A tryptophan sat in a surface loop at the heart of this binding site, its broad ring right beside the cysteine pair that thioredoxin uses to reduce disulfides. The target was a thioredoxin from Pseudomonadota, and the binder was a 119-residue nanobody.

Target sequence: MVNNVTDSSFKNEVLESDLPVMVDFWAEWCGPCKMLIPIIDEISKELQDKVKVLKMNIDENPKTPSEYGIRSIPTIMLFKNGEQKDTKIGLQQKNSLLDWINKSI

Starting nanobody: EVQLVESGGGLVQPGRSLTLSCAASGFTSSFPRSGWYRQAPGKQRELVAAIRGGSTKYADSVKGRFTISRDNAKNSIYLQMNSLRPEDTALYYCARGEDYRGSYVTEYWGQGTQVTVSS

Here is the predicted structure of the unmutated complex.
């Protein structure tokens, strides 16, 4: 199960992480976000030593999505060495996400 | 072109009431929710109230005082704000999502309407 990150923990959990971090921005009212959750869970298990996978609820944590200009969800952002490296918007198939992650880390 | 226009803000004394209105145009989908957010000087924007279908959600600080409602015929949402406090002083924004065929939801925002609660 993918752990939550918050506005207060984002710096420590994402920006200061030794591993690349993938953050899934979501909300309870977002149907495509819920369809993505099991896919993200599978990827987290398969890549557990290579990528840290977190999720952020945008209703509970409004600061970080605003700072990154997030207007659409689901949005999946990759961070490496404290920097945003790439972003995907919308529901994705597992193989597409795996290919994208492997090219980016 | 999608558009959200807020109105109804103003200067009021503590304990009084205001009703905010948000008129929407250009939206084509039934979307999962609409809501009101606010941002006070020096603070982060926070969710005040949201409505999705028949369900509502409120920030703890406004529960029992604020009521969100929706009028589909007028394509509008409202925020009834009772028992206003100085802490409610903020720029209030209306937001509404647009669902793009099950792939993602984009959230659109109005320009905001100022509410100032001061004696």
């Amino acid at each position: 199960m993918v752990n939550n990150v918050t506005d207060s923990s984002f710096k420590n959990e994402v920006l200061e992480s030794d591993l690349p971090v993938m953050v899934d921005f979501w909300a309870e009212w977002c149907g495509p976000c819920k369809m993505l959750i099991p896919i993200i869970d599978e990827i987290s298990k398969e890549l557990q030593d290579k990528v840290k996978v977190l999720k952020m609820n945008i209703d509970e944590n409004p600061k970080t999505p605003s700072e990154y200009g997030i207007r659409s969800i689901p949005t999946i952002m990759l961070f490496k060495n404290g920097e945003q490296k790439d972003t995907k918007i919308g529901l994705q198939q597992k193989n597409s996400l795996l290919d994208w992650i492997n090219k980016s880390i | 072109e999608v558009q959200l226009v807020e109105s109804g803000g103003g200067l009021v004394q503590p304990g009084r009431s205001l009703t905010l209105s948000c008129a929407a145009s250009g939206f084509t989908s039934s979307f999962p929710r609409s809501g009101w957010y606010r941002q006070a000087p020096g603070k982060q924007r926070e969710l005040v109230a949201a409505i999705r279908g028949g369900s509502t959600k409120y920030a703890d600080s406004v529960k029992g005082r604020f009521t969100i409602s929706r009028d589909n015929a007028k394509n509008s949402i409202y925020l009834q704000m009772n028992s206003l406090r100085p802490e409610d002083t903020a720029l209030y924004y209306c937001a509404r999502g647009e669902d793009y065929r099950g792939s993602y939801v984009t959230e659109y925002w109005g320009q905001g309407t100022q509410v100032t609660v001061s004696s």

Every structure here was predicted, and every binding outcome was computed from those models rather than measured. Residues are numbered sequentially along each chain, not by an antibody scheme. Each candidate was made from the baseline, the best design up to that point, and compared with it.

## Candidate 1: position 107

The first substitution was E to I at position 107, in the binder's CDR3 loop, where the glutamate's backbone hydrogen-bonded to that of target R71. The result was likely a better binder, and it became the baseline.

Isoleucine kept the bond and settled against target W29, although binder T106 stopped leaning on target R71. A nonpolar side chain probably suited the tryptophan ring better than a charged one.

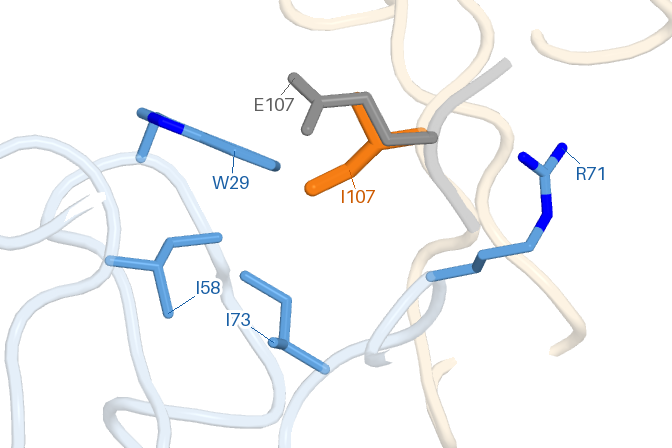
E to I at position 107, with the old side chain in gray, the new one in orange and target W29, I58, R71 and I73 in blue. Dashes in these pictures mark polar contacts in a single prediction; the description keeps to bonds found in a majority of the models.

## Candidate 2: positions 33, 97 and 103

Three substitutions came together: R to Q at position 33 in CDR1, and G to T at position 97 and S to I at position 103 in CDR3. The arginine had rested on target W29, the glycine had no consistent partner, and the serine shared a backbone hydrogen bond with target L91. In predicted binding, the trio was an improvement, and all three were carried forward.

Binder Q33 and T97 both touched target W29, I103 kept the backbone bond while adding target G90, and V105 reached target C30. The extra packing may have helped, but no single substitution could take the credit.

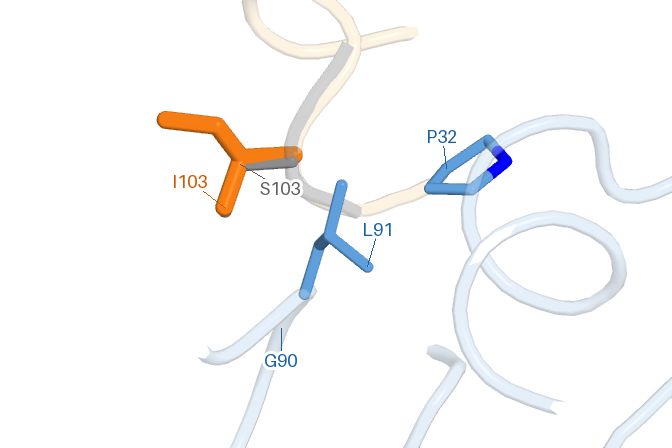
S to I at position 103, beside target P32, G90 and L91.

## Candidate 3: positions 57 and 106

This candidate paired K to Y at position 57 in CDR2 with T to N at position 106 in CDR3. The lysine had no regular contact, while the threonine hydrogen-bonded to target S72. This form was predicted to grip less tightly and was set aside.

The tyrosine found no partner and the asparagine kept the hydrogen bond, so the contacts did not explain the loss.

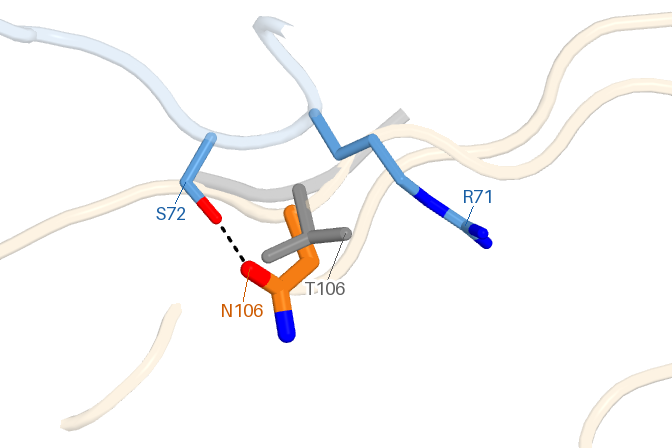
T to N at position 106, beside target R71 and S72.

## Candidate 4: position 106

T to D at position 106 changed only the binder's hydrogen-bonding partner for target S72. Modelled binding was weaker, so the threonine stayed.

Aspartate made the bond too, while binder I107 gained contact with target I73 and binder V105 lost target C30. A hydrogen bond alone was apparently not enough, and threonine's branched shape or lack of charge may have mattered.

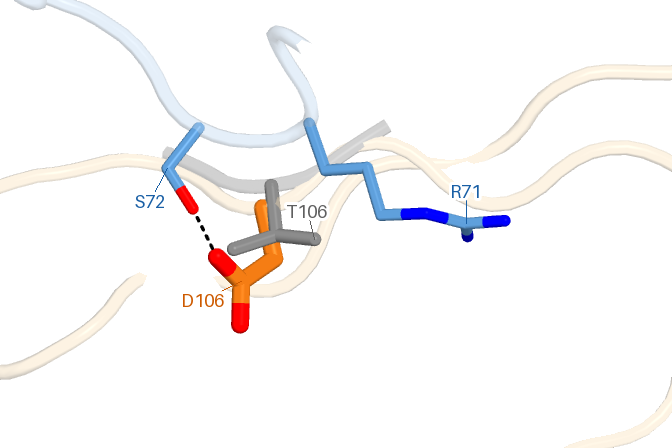
T to D at position 106, with target R71 and S72.

## Candidate 5: position 33

Q to R at position 33 put arginine back in place of the glutamine lying against target W29. Benchmarked against the baseline, this variant ranked higher for predicted binding and replaced it.

Arginine kept the ring contact and formed a salt bridge with target D59, while binder V105 lost touch with target C30. Its long stem and positive tip plausibly suited an aromatic ring with an acid nearby.

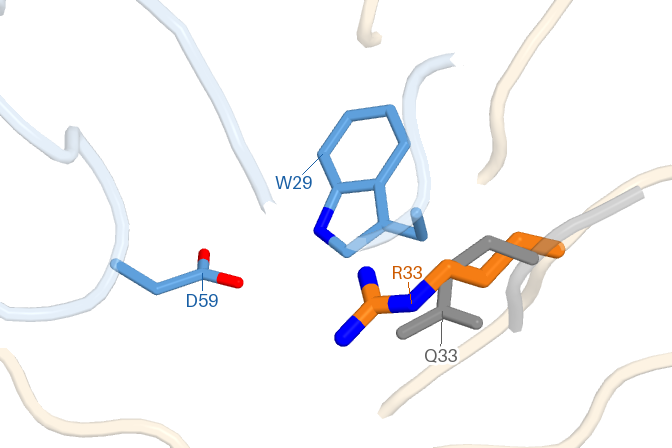
Q to R at position 33, with target W29 and D59.

## Candidate 6: positions 31 and 52

Next came F to N at position 31 in CDR1 and R to L at position 52 in CDR2. The phenylalanine had no lasting contact, and the arginine hydrogen-bonded to the backbone of target W29. The pair was expected to make a better binder, and both joined the baseline.

Binder N31 found no partner, and L52 only grazed target W29. In the framework, Y37 lost its hydrogen bond to target D59, and Q44 traded target D7 and P62 for K63. These contacts offered no clear reason for the gain.

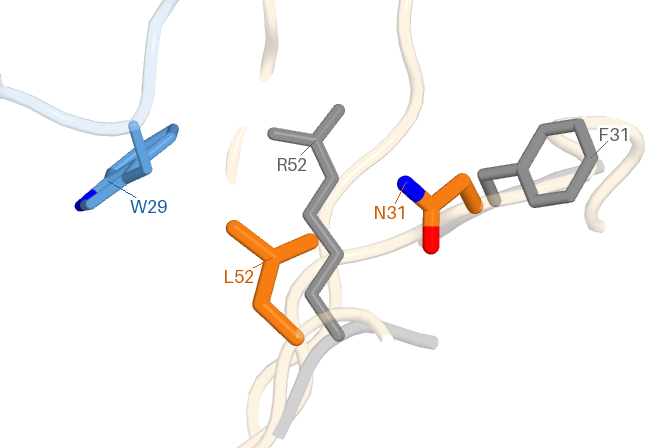
R to L at position 52 and F to N at position 31, with target W29.

## Candidate 7: position 33

R to V at position 33 shortened a binder side chain that rested on target W29. In computed binding, this was a large step backward, and arginine was retained.

Valine still touched the ring, so contact alone was insufficient. Arginine's reach or its charge near target D59 may have counted, although the salt bridge was not a steady feature of this baseline.

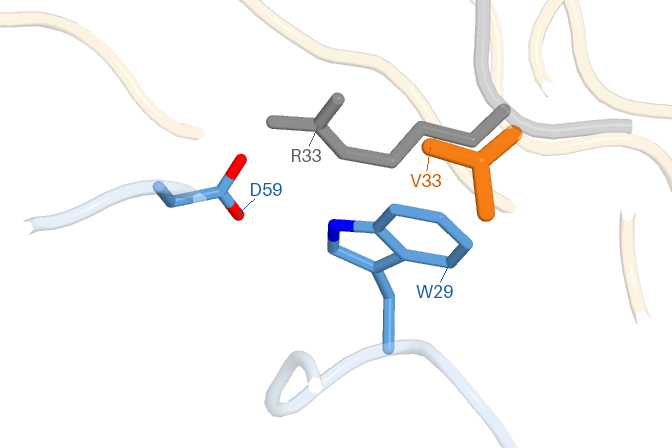
R to V at position 33, near target W29 and D59.

## Candidate 8: position 103

I to D at position 103 replaced a residue that lay on target G90 and bonded, backbone to backbone, with target L91. This form was predicted to hold about as tightly, leaving the baseline unchanged.

Aspartate lost the packing, kept the bond and added another to the target L91 backbone. Either the changes offset each other or the side chain mattered little.

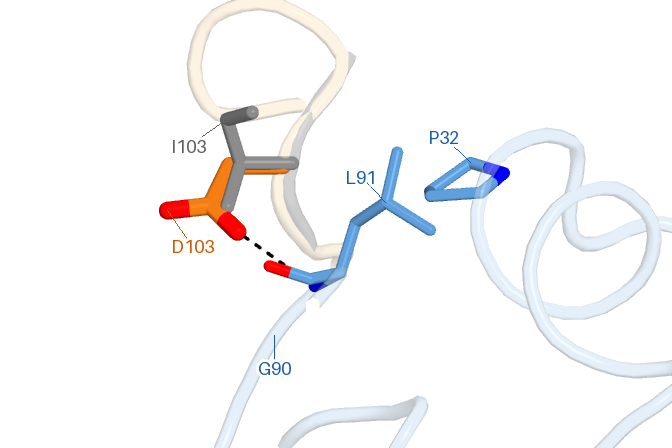
I to D at position 103, with target P32, G90 and L91.

## Candidate 9: positions 29, 103 and 106

This candidate combined S to F at position 29 in CDR1, I to S at position 103 and T to E at position 106. Binder S29 had no stable contact, I103 engaged target G90 and L91, and T106 bonded to target S72. Predicted binding was weaker, and none was kept.

The phenylalanine made no contact, the serine held only the backbone bond, and the glutamate swapped target S72 for a salt bridge with R71. Binder Y37 regained its bond to target D59. Losing the threonine was a plausible cause, though not isolated here.

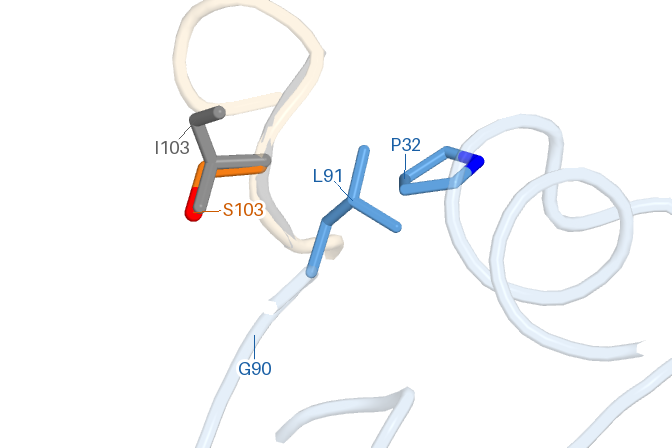
I to S at position 103, near target P32, G90 and L91.

## Candidate 10: position 103

I to T at position 103 placed a smaller, polar side chain where isoleucine met target G90 and L91. The variant ranked about level with the baseline in modelled binding and was not adopted.

Threonine preserved the backbone bond and nestled against both residues, and binder Y104 picked up target G90. The position seemed tolerant of quite different chemistry.

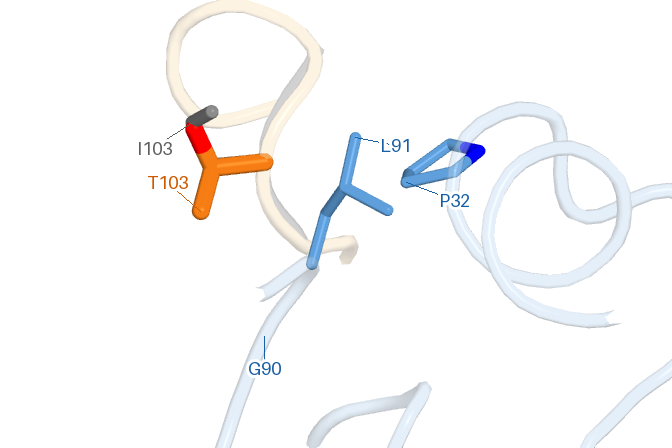
I to T at position 103, alongside target P32, G90 and L91.

## Candidate 11: positions 102, 106 and 107

CDR3 received G to E at position 102, T to Q at position 106 and I to W at position 107. The glycine had brushed target P32 and L91, the threonine bonded to S72, and the isoleucine engaged W29 and the R71 backbone. The prediction was a far poorer binder, so the baseline stood.

Binder E102 remained peripheral, Q106 switched its bond to the target R71 backbone, and W107 added packing on that arginine. Binder Q44 lost target K63. Larger side chains may have fitted this stretch badly, but their effects could not be separated.

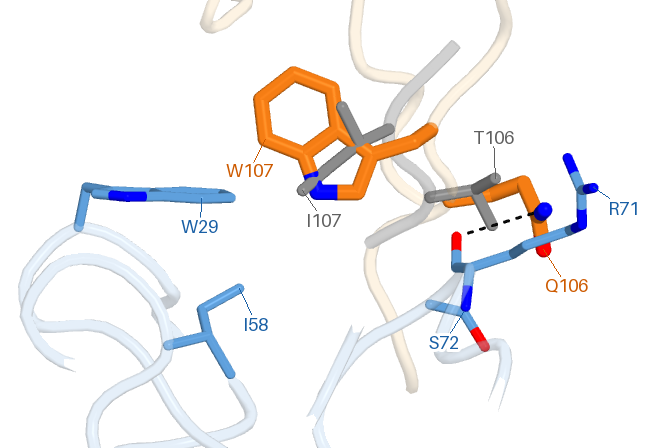
I to W at position 107 and T to Q at position 106, with target W29, I58, R71 and S72.

## Candidate 12: positions 106 and 107

T to V at position 106 removed the hydroxyl beside target S72, while I to L at position 107 reshaped the side chain against target W29. For predicted binding this was a major setback, and both were dropped.

The models could not place the binder reliably, so there were no new contacts to interpret. The missing hydroxyl, the altered branching or both could have been responsible.

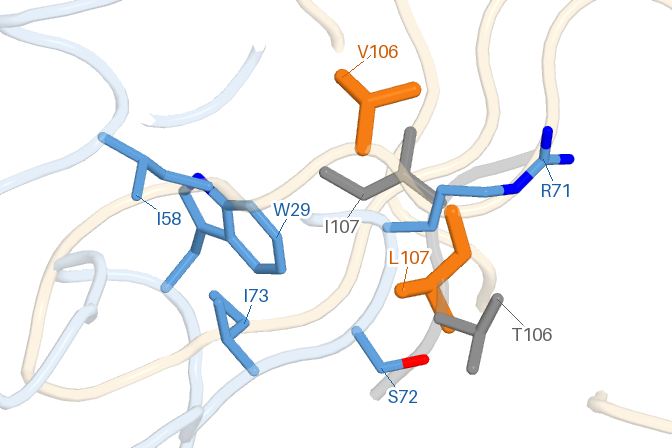
I to L at position 107 and T to V at position 106, laid onto the baseline's pose beside target W29, R71, S72 and I73.

## Candidate 13: positions 33, 103 and 104

Here the substitutions were R to V at position 33, I to M at position 103 and Y to S at position 104. On the target, the arginine had touched W29, the isoleucine G90 and L91, and the CDR3 tyrosine S72 and I89. This form was expected to grip far less tightly and was discarded.

Valine stayed on target W29, and methionine kept the backbone bond while lying against L91. Serine merely skimmed target P32, I73, P74 and G90. Losing the tyrosine ring may have hurt, but the valine had already been very costly alone.

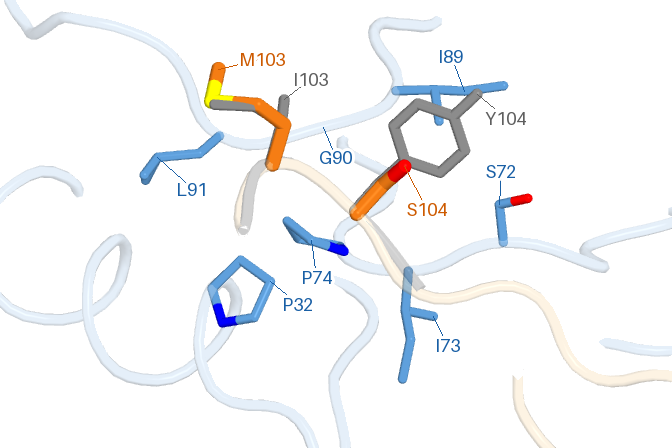
I to M at position 103 and Y to S at position 104, with target residues including S72, I89, G90 and L91.

## Candidate 14: position 107

I to D at position 107 put a charge where isoleucine lay on target W29 and bonded to the R71 backbone. Computed binding was much weaker, and isoleucine remained.

The binder shifted, leaving aspartate against target R71 without the backbone bond. Binder I103 lost its bond to target L91 and moved onto I89, binder Y104 left I89 for target W29 and P32, and binder V105 came off W29. A charge beside the ring probably unsettled the whole loop.

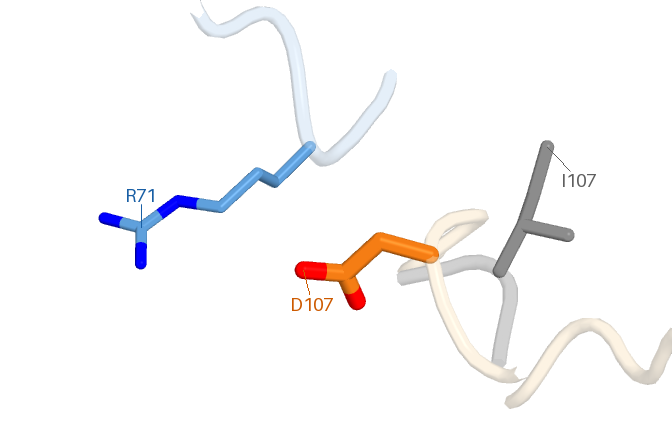
I to D at position 107 near target R71, with the old binder laid onto the new pose.

## Candidate 15: positions 103 and 105

I to F at position 103 accompanied V to I at position 105, also in CDR3. The old isoleucine met target G90 and L91, while the valine touched target W29 and P32 and bonded to the I73 backbone. The variant ranked roughly equal in predicted binding, so the baseline held.

Both backbone bonds survived. Binder F103 lost target G90 and binder I105 gained target C30, suggesting that the extra bulk was accommodated without net benefit.

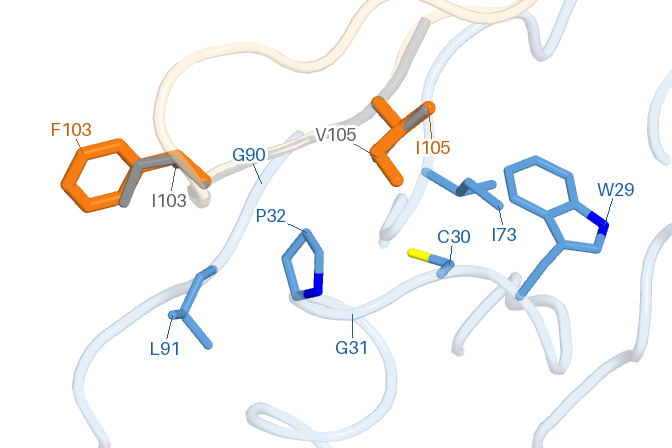
V to I at position 105 and I to F at position 103, with target residues including W29, C30, P32 and G90.

## Candidate 16: position 33

R to P at position 33 exchanged the arginine against target W29 for a rigid ring. The result was predicted to be a poorer binder and was not kept.

Proline still met the tryptophan, and binder Y37 recovered its bond to target D59. Like glutamine and valine, however, proline lacked arginine's length and charge, which may explain why all three trailed it.

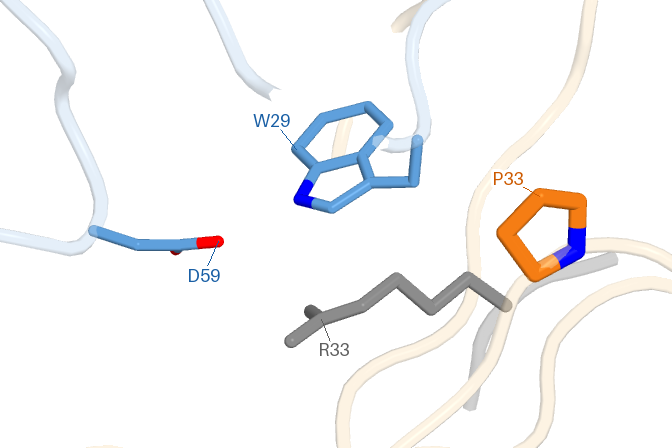
R to P at position 33, beside target W29 and D59.

## The overall picture

Candidate 6 was the best design, with a confidently modelled interface and far better predicted binding than the start. It carried F to N at position 31, R to L at position 52, G to T at position 97, S to I at position 103 and E to I at position 107.

Final nanobody: EVQLVESGGGLVQPGRSLTLSCAASGFTSSNPRSGWYRQAPGKQRELVAAILGGSTKYADSVKGRFTISRDNAKNSIYLQMNSLRPEDTALYYCARTEDYRGIYVTIYWGQGTQVTVSS

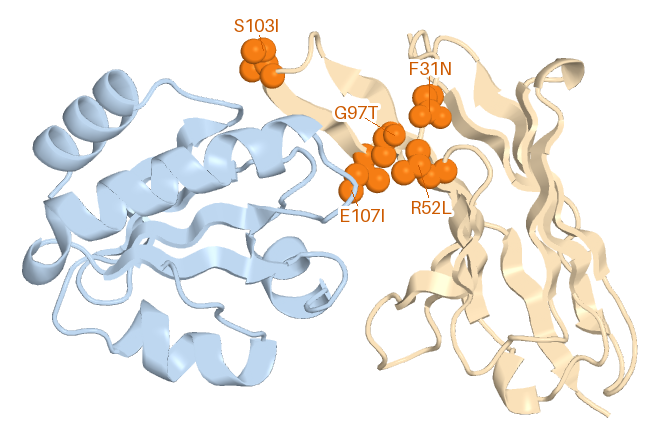
The final complex, with the target in pale blue, the binder in pale orange and side chains that differ from the start as orange spheres.

The predictions favored a binder that gathered R33, T97, V105 and I107 around target W29, while the backbone at binder positions 103, 105 and 107 paired with target L91, I73 and R71. The clearest preferences were for a long, positive arginine at 33, a small, neutral threonine at 106 to hydrogen-bond with target S72, and a nonpolar isoleucine at 107. Binder Y104 covered target S72 and I89, though its contribution was never isolated, and position 103 accepted varied side chains. The changes to avoid, by these predictions, were shortening the side chain at 33, replacing the threonine at 106 and placing an acid at 107.